# Mutating a minibinder against a bS18-alanine N-acetyltransferase

This site on the [ribosomal protein bS18]-alanine N-acetyltransferase of Betaproteobacteria places greasy strand residues beside acidic side chains and polar loops. A binder had to cover the nonpolar surface without stranding neighboring charges or backbone groups that would otherwise bond to water.

Target sequence: MRRPLPDQKERLAGLRPMSLLDLARVAAIERSIYDFPWTEGNFRDSLNAGHEGWLLESMESPGKLKAYALLMWIVDEVHLLNVSVRADEQGQGIGRRLMQWLLAHCYAQGAQSMLLEVRPSNHVALRLYAAFGFEHIGTRRAYYPARGGVREDAWVLRCRLETVLA

Starting binder, 90 residues: MSRIDKEEVKRLVQEVLRSGEPQEAILPYEVLTGRSIKARVSAEPESDETARVHVEILSSEDSSSGKGSRYEVIVNRDARVLEIVRIDRV

Predicted structure:
């Protein structure tokens, strides 16, 4: 049995599906917060491949995007491909609230687990993911580009949704 | 929903496990923005209780240049993913 979706009062204000028309703004934010950003073409390819994109818009400043996420469904497992908060909105709990919504949304839609890759050096993200019950299950060696020609491993983390949300 | 209906995958897998023969179907792939997309899903026996499933998400807009996302998984008879063998995102 599928769990009902949260009612409208429990949703994040300003949350909506990402579309191709949003990508210039998404890519601009991406470039402003990452050393190795996805390109607009990468986002376009992702949406054209059927990945699930979400945006969080500002209710106070029309047209301003606060955050975004991309998900890839693999039967009953979901990979969180990207979750990002624009630099001037960080430190406000937005990332935590978006993650909580994404986990609940995926569980309600029948996902059994969520997987992601993360740089071991990203201590802020690791603490956030640990708080949601993500556990390290594997390592992809030399997965991420890094400055100076040195590559960084990716840790593969998994959250078992029924354990955390049930 | 941006995915393939798990019940359709389960039905395909159970037929593979019952018959011992590979199965293939073109299934709807739901996209939140309303675009019409399909996926080619093929399954073959992996063991007596598991199947290997290959999914290719098909773009209707550019078949000559486009490879959609592809993935390959090992699933049990309820289409629960046991192992992700390969992901080619684009």
């Amino acid at each position: 049995m599928r769990r009902p979706l949260p009612d409208q009062k429990e949703r994040l204000a300003g949350l909506r599906p990402m579309s191709l028309l949003d990508l210039a703004r998404v890519a601009a934010i991406e470039r402003s917060i990452y050393d190795f950003p996805w390109t607009e073409g990468n986002f376009r390819d992702s949406l054209n491949a059927g990945h699930e994109g979400w945006l969080l818009e500002s209710m106070e400043s029309p047209g301003k995007l606060k955050a975004y996420a991309l998900l890839m469904w693999i039967v009953d497992e979901v990979h969180l491909l990207n979750v990002s908060v624009r630099a001037d909105e960080q430190g406000q709990g937005i990332g935590r609230r978006l993650m909580q919504w994404l986990l609940a949304h995926c569980y309600a839609q029948g996902a059994q687990s969520m997987l992601l890759e993360v740089r071991p050096s990203n201590h802020v993200a690791l603490r956030l993911y640990a708080a949601f019950g993500f556990e390290h299950i594997g390592t992809r060696r030399a997965y991420y580009p890094a400055r100076g020609g040195v590559r960084e491993d990716a840790w593969v983390l998994r959250c078992r949704l029924e354990t955390v949300l049930a | 929903m941006s995915r393939i209906d798990k019940e359709e995958v389960k039905r395909l897998v159970q037929e593979v496990l019952r018959s011992g023969e590979p199965q293939e179907a073109i299934l709807p792939y739901e996209v939140l923005t309303g675009r019409s997309i399909k996926a080619r899903v093929s399954a073959e026996p992996e063991s007596d209780e598991t199947a290997r499933v290959h999914v290719e998400i098909l773009s209707s807009e550019d078949s000559s240049s486009g490879k959609g996302s592809r993935y390959e998984v090992i699933v049990n008879r309820d289409a629960r993913v046991l192992e992700i063998v390969r992901i080619d995102r684009v």

All structures and outcomes came from computer prediction, and none was measured in an experiment. Every mutation was made in the binder, and each mutant was compared with the running best, initially the starting design.

## R3H

R3H left predicted binding essentially unchanged and was not kept. The binder's loop residue R3 had lain against target W73 and Q109, hydrogen bonding to the Q109 backbone. Histidine retained only W73, suggesting that the Q109 contacts were dispensable here.

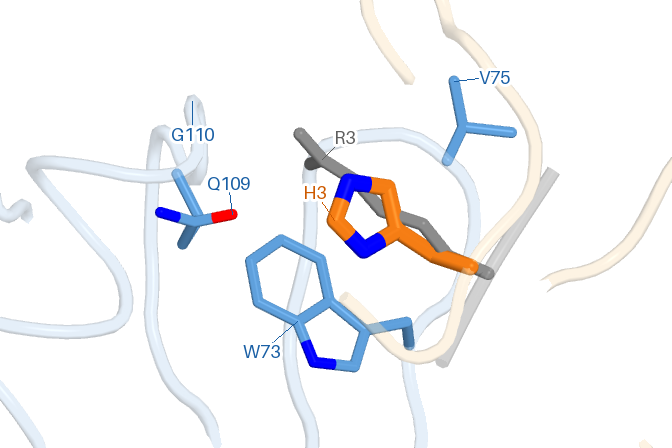
R3H near target W73, V75 and Q109, with the old side chain gray, the new one orange and target residues blue. These views use one predicted model apiece and draw its polar contacts as dashes; some don't hold up in repeat predictions, and the text doesn't count them.

## Y29P and Y71M

Y29P with Y71M was predicted to impair binding. On the binder's strands, Y29 had hydrogen bonded to the backbone of target G50, and Y71 had rested on target I74. The mutant could not be placed reliably. Proline can disrupt a strand, but the mutations' effects were not separable here.

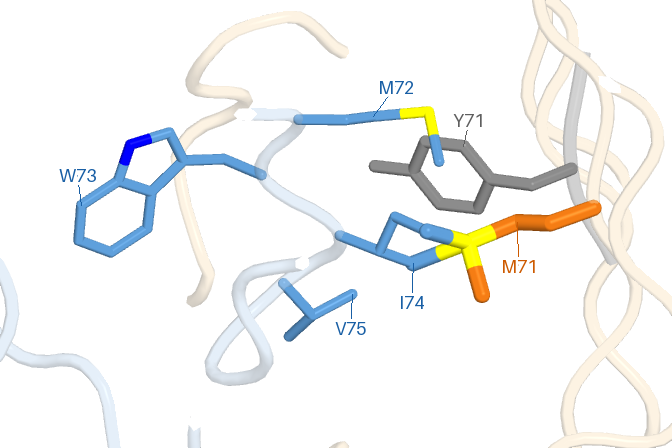
Y71M beside target M72, W73, I74 and V75.

## S2N and K6N

S2N with K6N was predicted to improve binding, and both entered the running best. Binder S2 had simply leaned on target E52, whereas the longer asparagine also hydrogen bonded to the backbone of target G50 and H51. In the binder's first helix, K6N gave up a salt bridge to target D76 and only grazed V75. The new backbone bonds plausibly outweighed that loss, although neither mutation was tested alone.

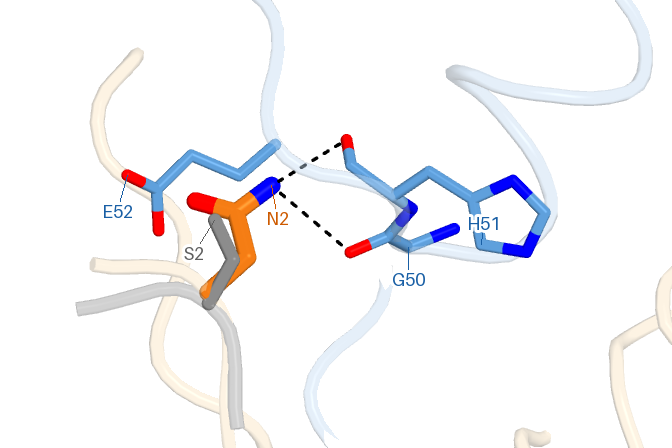
S2N beside target G50, H51 and E52.

## V31L

The modelled interaction got stronger with V31L, which was carried forward. Valine, in the binder's first strand, had made no persistent target contact, and leucine just reached target G50. Elsewhere, binder V90 gained target A49 while the binder's N-terminus lost some packing. These small shifts did not clearly explain the gain.

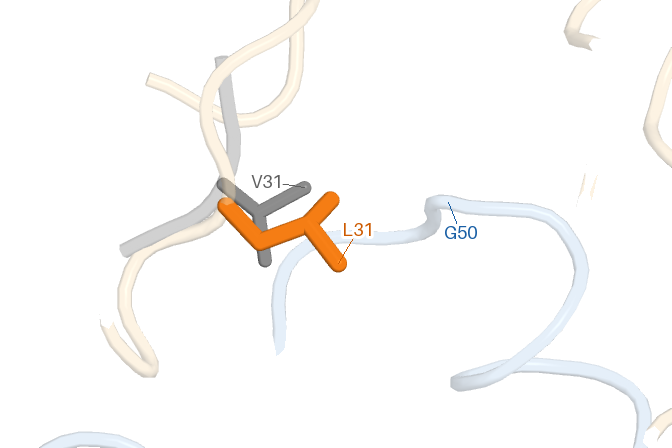
V31L near target G50.

## S69W

Computed binding went down sharply with S69W. The binder's loop serine had hydrogen bonded to target H51 and the A49 backbone. Tryptophan kept a bond to H51 and packed against A49, H51 and M72, but lost the backbone bond. Binder R89 also lost its hold on target H51 and L81, and V90 on D45, suggesting that the bulky ring displaced the binder's C-terminus.

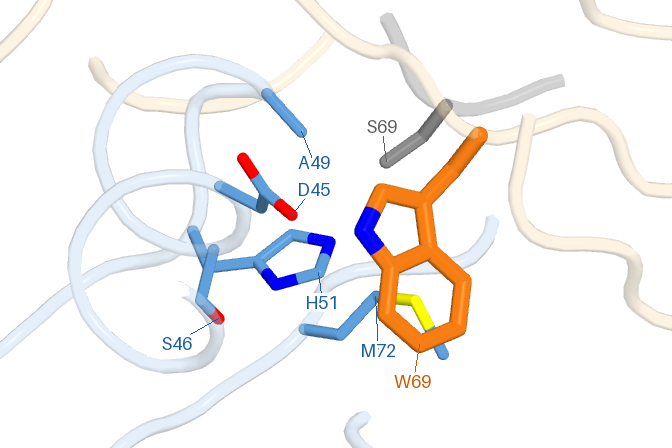
S69W among target D45, S46, A49, H51 and M72.

## Y71M

Y71M alone was computed to be strongly unfavorable. In the running best, tyrosine covered target M72 and I74, but methionine reached only I74. Binder S69 and R89 also lost hydrogen bonds to target A49 and H51, respectively. A flexible chain may have supported this region less well than a broad, rigid ring.

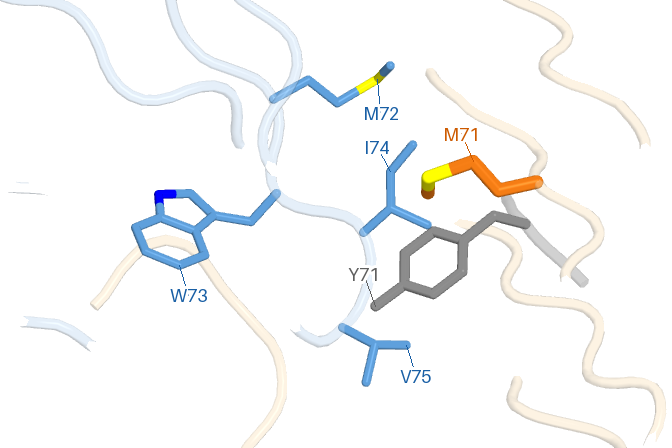
Y71M against target M72, W73, I74 and V75.

## N6R and R80P

N6R with R80P was predicted to diminish binding greatly, and no dependable pose emerged. In the running best, binder N6 hydrogen bonded to the backbone of target V75, while loop residue R80 formed a salt bridge with target D76 and a hydrogen bond with Q112. Proline could supply neither of R80's bonds, though N6R may also have contributed.

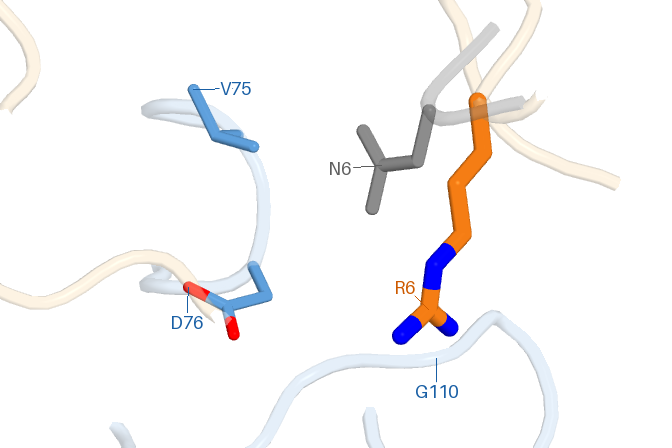
N6R near target V75, D76 and G110, with the mutant laid onto the earlier design's pose.

## N2S and Y71F

The modelled interaction became much weaker with N2S and Y71F. Serine at binder position 2 bonded to target E52 through the backbone but lost asparagine's bonds to G50 and H51. Phenylalanine, lacking the tyrosine hydroxyl, shifted from target M72 and I74 to I74 and V75. Either change could have been responsible.

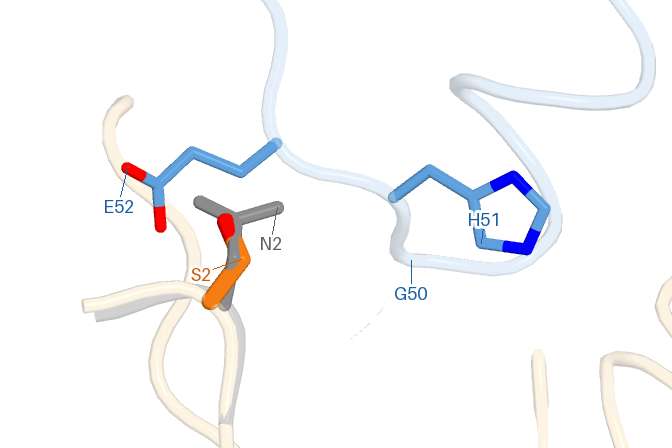
N2S beside target G50, H51 and E52.

## S59K and S60L

S59K with S60L made little difference to computed binding, so the running best stood. Binder S59 had brushed target N48 and A49, and lysine settled against N48. Neither residue at position 60 engaged the target consistently, so this loop appeared peripheral.

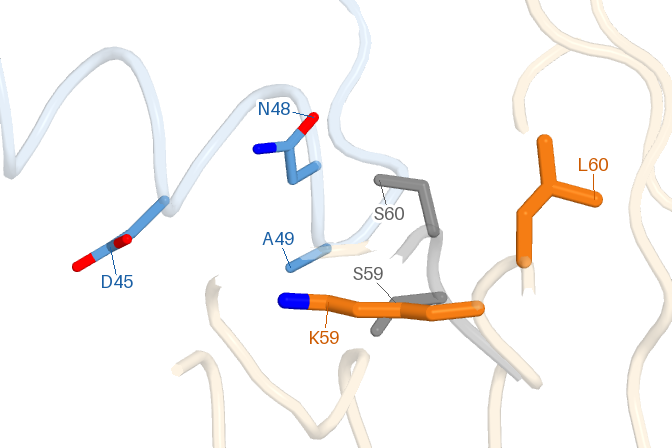
S59K and S60L near target D45, N48 and A49.

## R3I and L32I

R3I with L32I was predicted to impair binding severely, leaving the binder's placement uncertain. Isoleucine could not reproduce the side-chain hydrogen bonding of binder R3 to target Q109. Binder loop residue L32 had sat against target P17, E52 and W54, where a side chain branching nearer the backbone might fit poorly. Neither explanation was isolated.

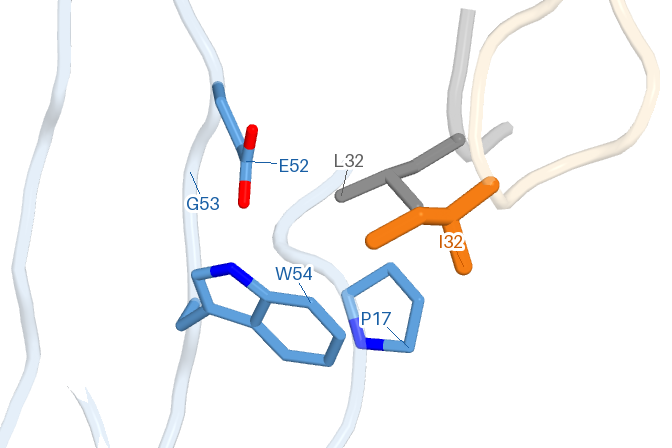
L32I near target P17, E52, G53 and W54, with the mutant superimposed on the earlier design's pose.

## R80E

R80E was computed to be highly unfavorable. The binder's arginine had paired with target D76 and hydrogen bonded to Q112, whereas glutamate hardly met either. The reversal probably replaced attraction to D76 with repulsion.

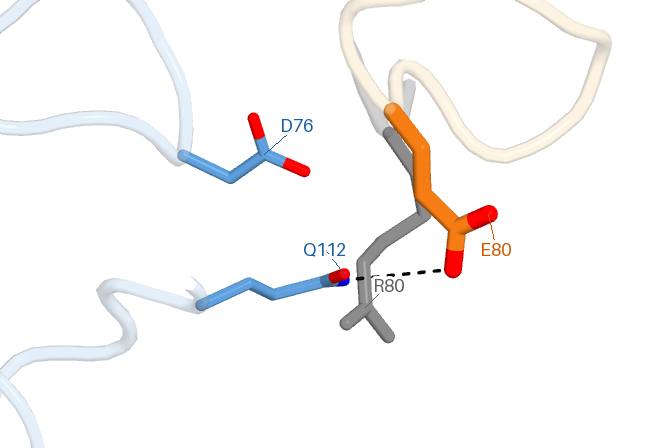
R80E facing target D76 and Q112.

## N6K and I84V

N6K with I84V was predicted to boost binding, and this mutant became the running best. Restoring the binder's original lysine traded a hydrogen bond to the target V75 backbone for the salt bridge with D76, while keeping V75 packing. In the binder's fifth strand, I84 had packed against target I74, and the smaller valine only skimmed I74 and E77. The recovered charge pair was a plausible cause, but I84V could have helped.

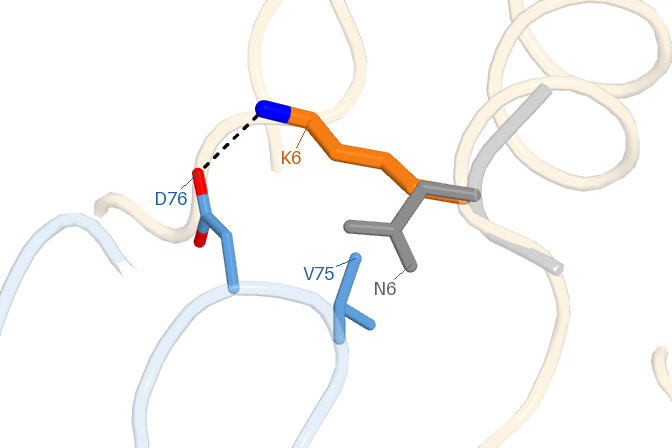
N6K beside target V75 and D76.

## Y71W and V90I

Y71W with V90I was computed to be roughly neutral and was not adopted. Tryptophan spread across target M72, I74 and V75, where tyrosine in this background touched only I74. At the binder's C-terminus, isoleucine kept target D45 but lost A49, and binder Y29 also released target G50. Gains and losses may have cancelled.

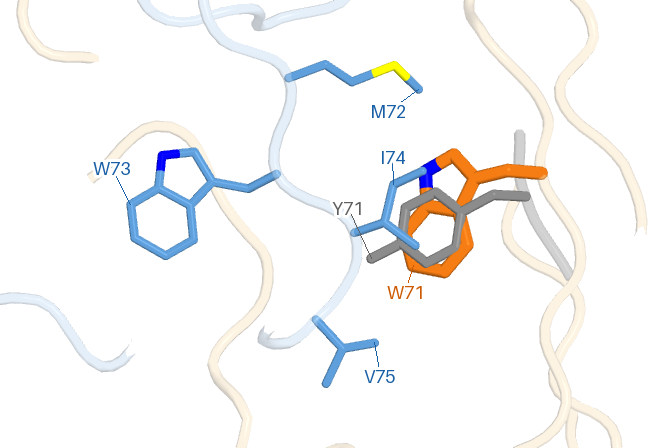
Y71W over target M72, W73, I74 and V75.

## N2E and L32N

Computed binding fell steeply with N2E and L32N. Glutamate at binder position 2 lost the bonds to target G50 and H51 and only grazed Q109, perhaps repelled by E52. Asparagine at position 32 bonded to the target G53 backbone and stayed against E52 and W54, but lost P17. A polar amide may have suited this partly nonpolar patch poorly, although the two effects were confounded.

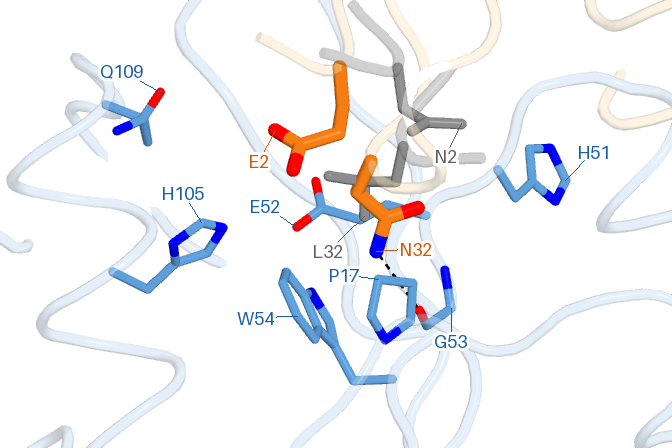
L32N and N2E with target P17, H51, E52, G53, W54 and Q109.

## L31S and V81K

L31S with V81K was predicted to diminish binding markedly and yielded no trustworthy complex. Binder L31 had made only glancing contact with target G50. Loop residue V81 had packed against target V75 and made backbone hydrogen bonds to D76 and Q112. Both mutations removed hydrophobic side chains, which could have disturbed the interface or the binder's own fold.

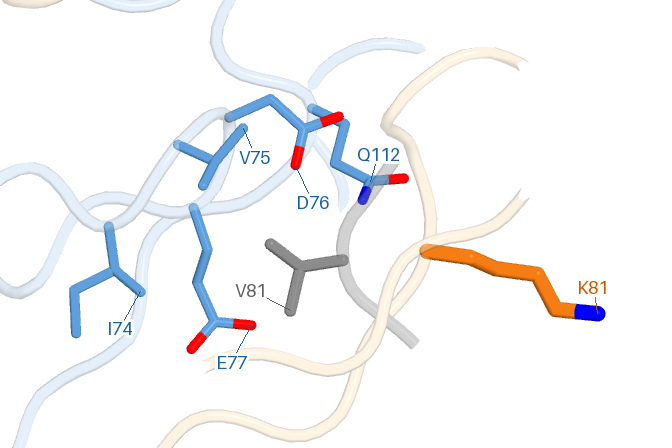
V81K near target I74, V75, D76, E77 and Q112, with the mutant overlaid on the earlier design's pose.

## R3Y and L31M

The modelled interaction got far weaker with R3Y and L31M. Tyrosine at binder position 3 held neither target W73 nor Q109, and binder K6 lost its salt bridge to target D76. Methionine stayed marginal, brushing target L47 and G50. Since histidine had been tolerated while keeping W73, losing that contact may have mattered, though L31M was not excluded as a cause.

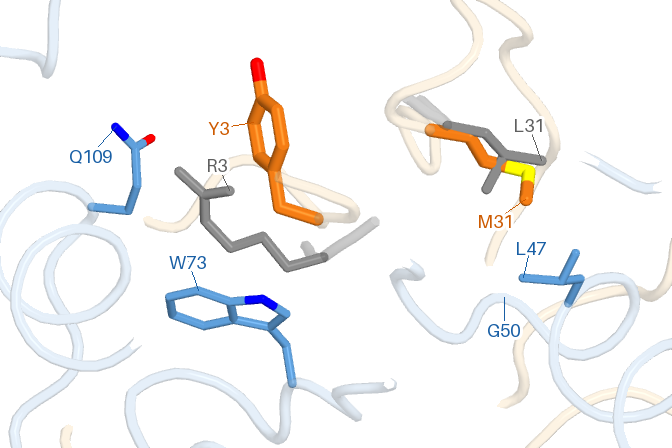
R3Y and L31M with target L47, G50, W73 and Q109.

## The overall best design

The best design came from the N6K and I84V mutant. It differed from the start by S2N, V31L and I84V, had a confidently modelled interface, and was predicted to bind far better.

Final sequence: MNRIDKEEVKRLVQEVLRSGEPQEAILPYELLTGRSIKARVSAEPESDETARVHVEILSSEDSSSGKGSRYEVIVNRDARVLEVVRIDRV

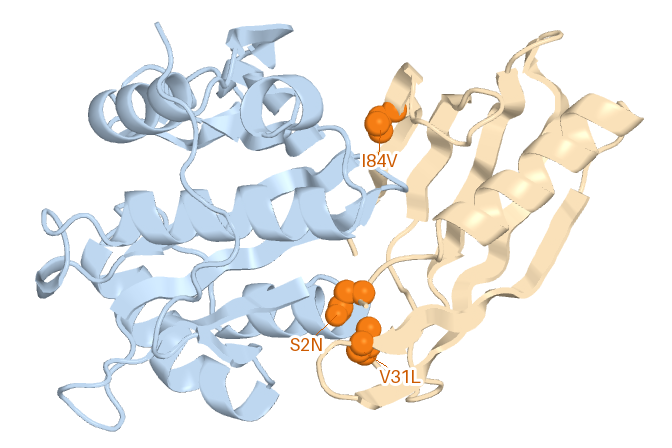
The final complex, with the target pale blue, the binder pale orange and side chains differing from the start as orange spheres.

## What the target wanted

The predictions favored compact polar side chains against the target's A49–H51 stretch, with binder N2 and S69 hydrogen bonding to its backbone. Near target D76 they favored positive charge, supplied by binder R80 and, less decisively, K6.

Nonpolar coverage came from binder L32 on target P17 and W54, V81 on V75, and Y71 and I87 around I74. Position 71 appeared to prefer a large aromatic residue, tyrosine or possibly tryptophan, and position 3 a side chain that stayed on target W73, such as arginine or histidine. Leucine was favored over valine at position 31 despite its scant contact. Binder Y29 on target G50, and R89 on target M72, L81 and E117, also contributed contacts, but their importance was not isolated.

The clearest things to avoid were tryptophan at binder position 69, methionine at 71 and glutamate at 80, each predicted on its own to weaken binding greatly. Prolines at 29 and 80, glutamate at 2 and polar replacements at 31, 32 and 81 were disfavored only in pairs, making them less certain warnings.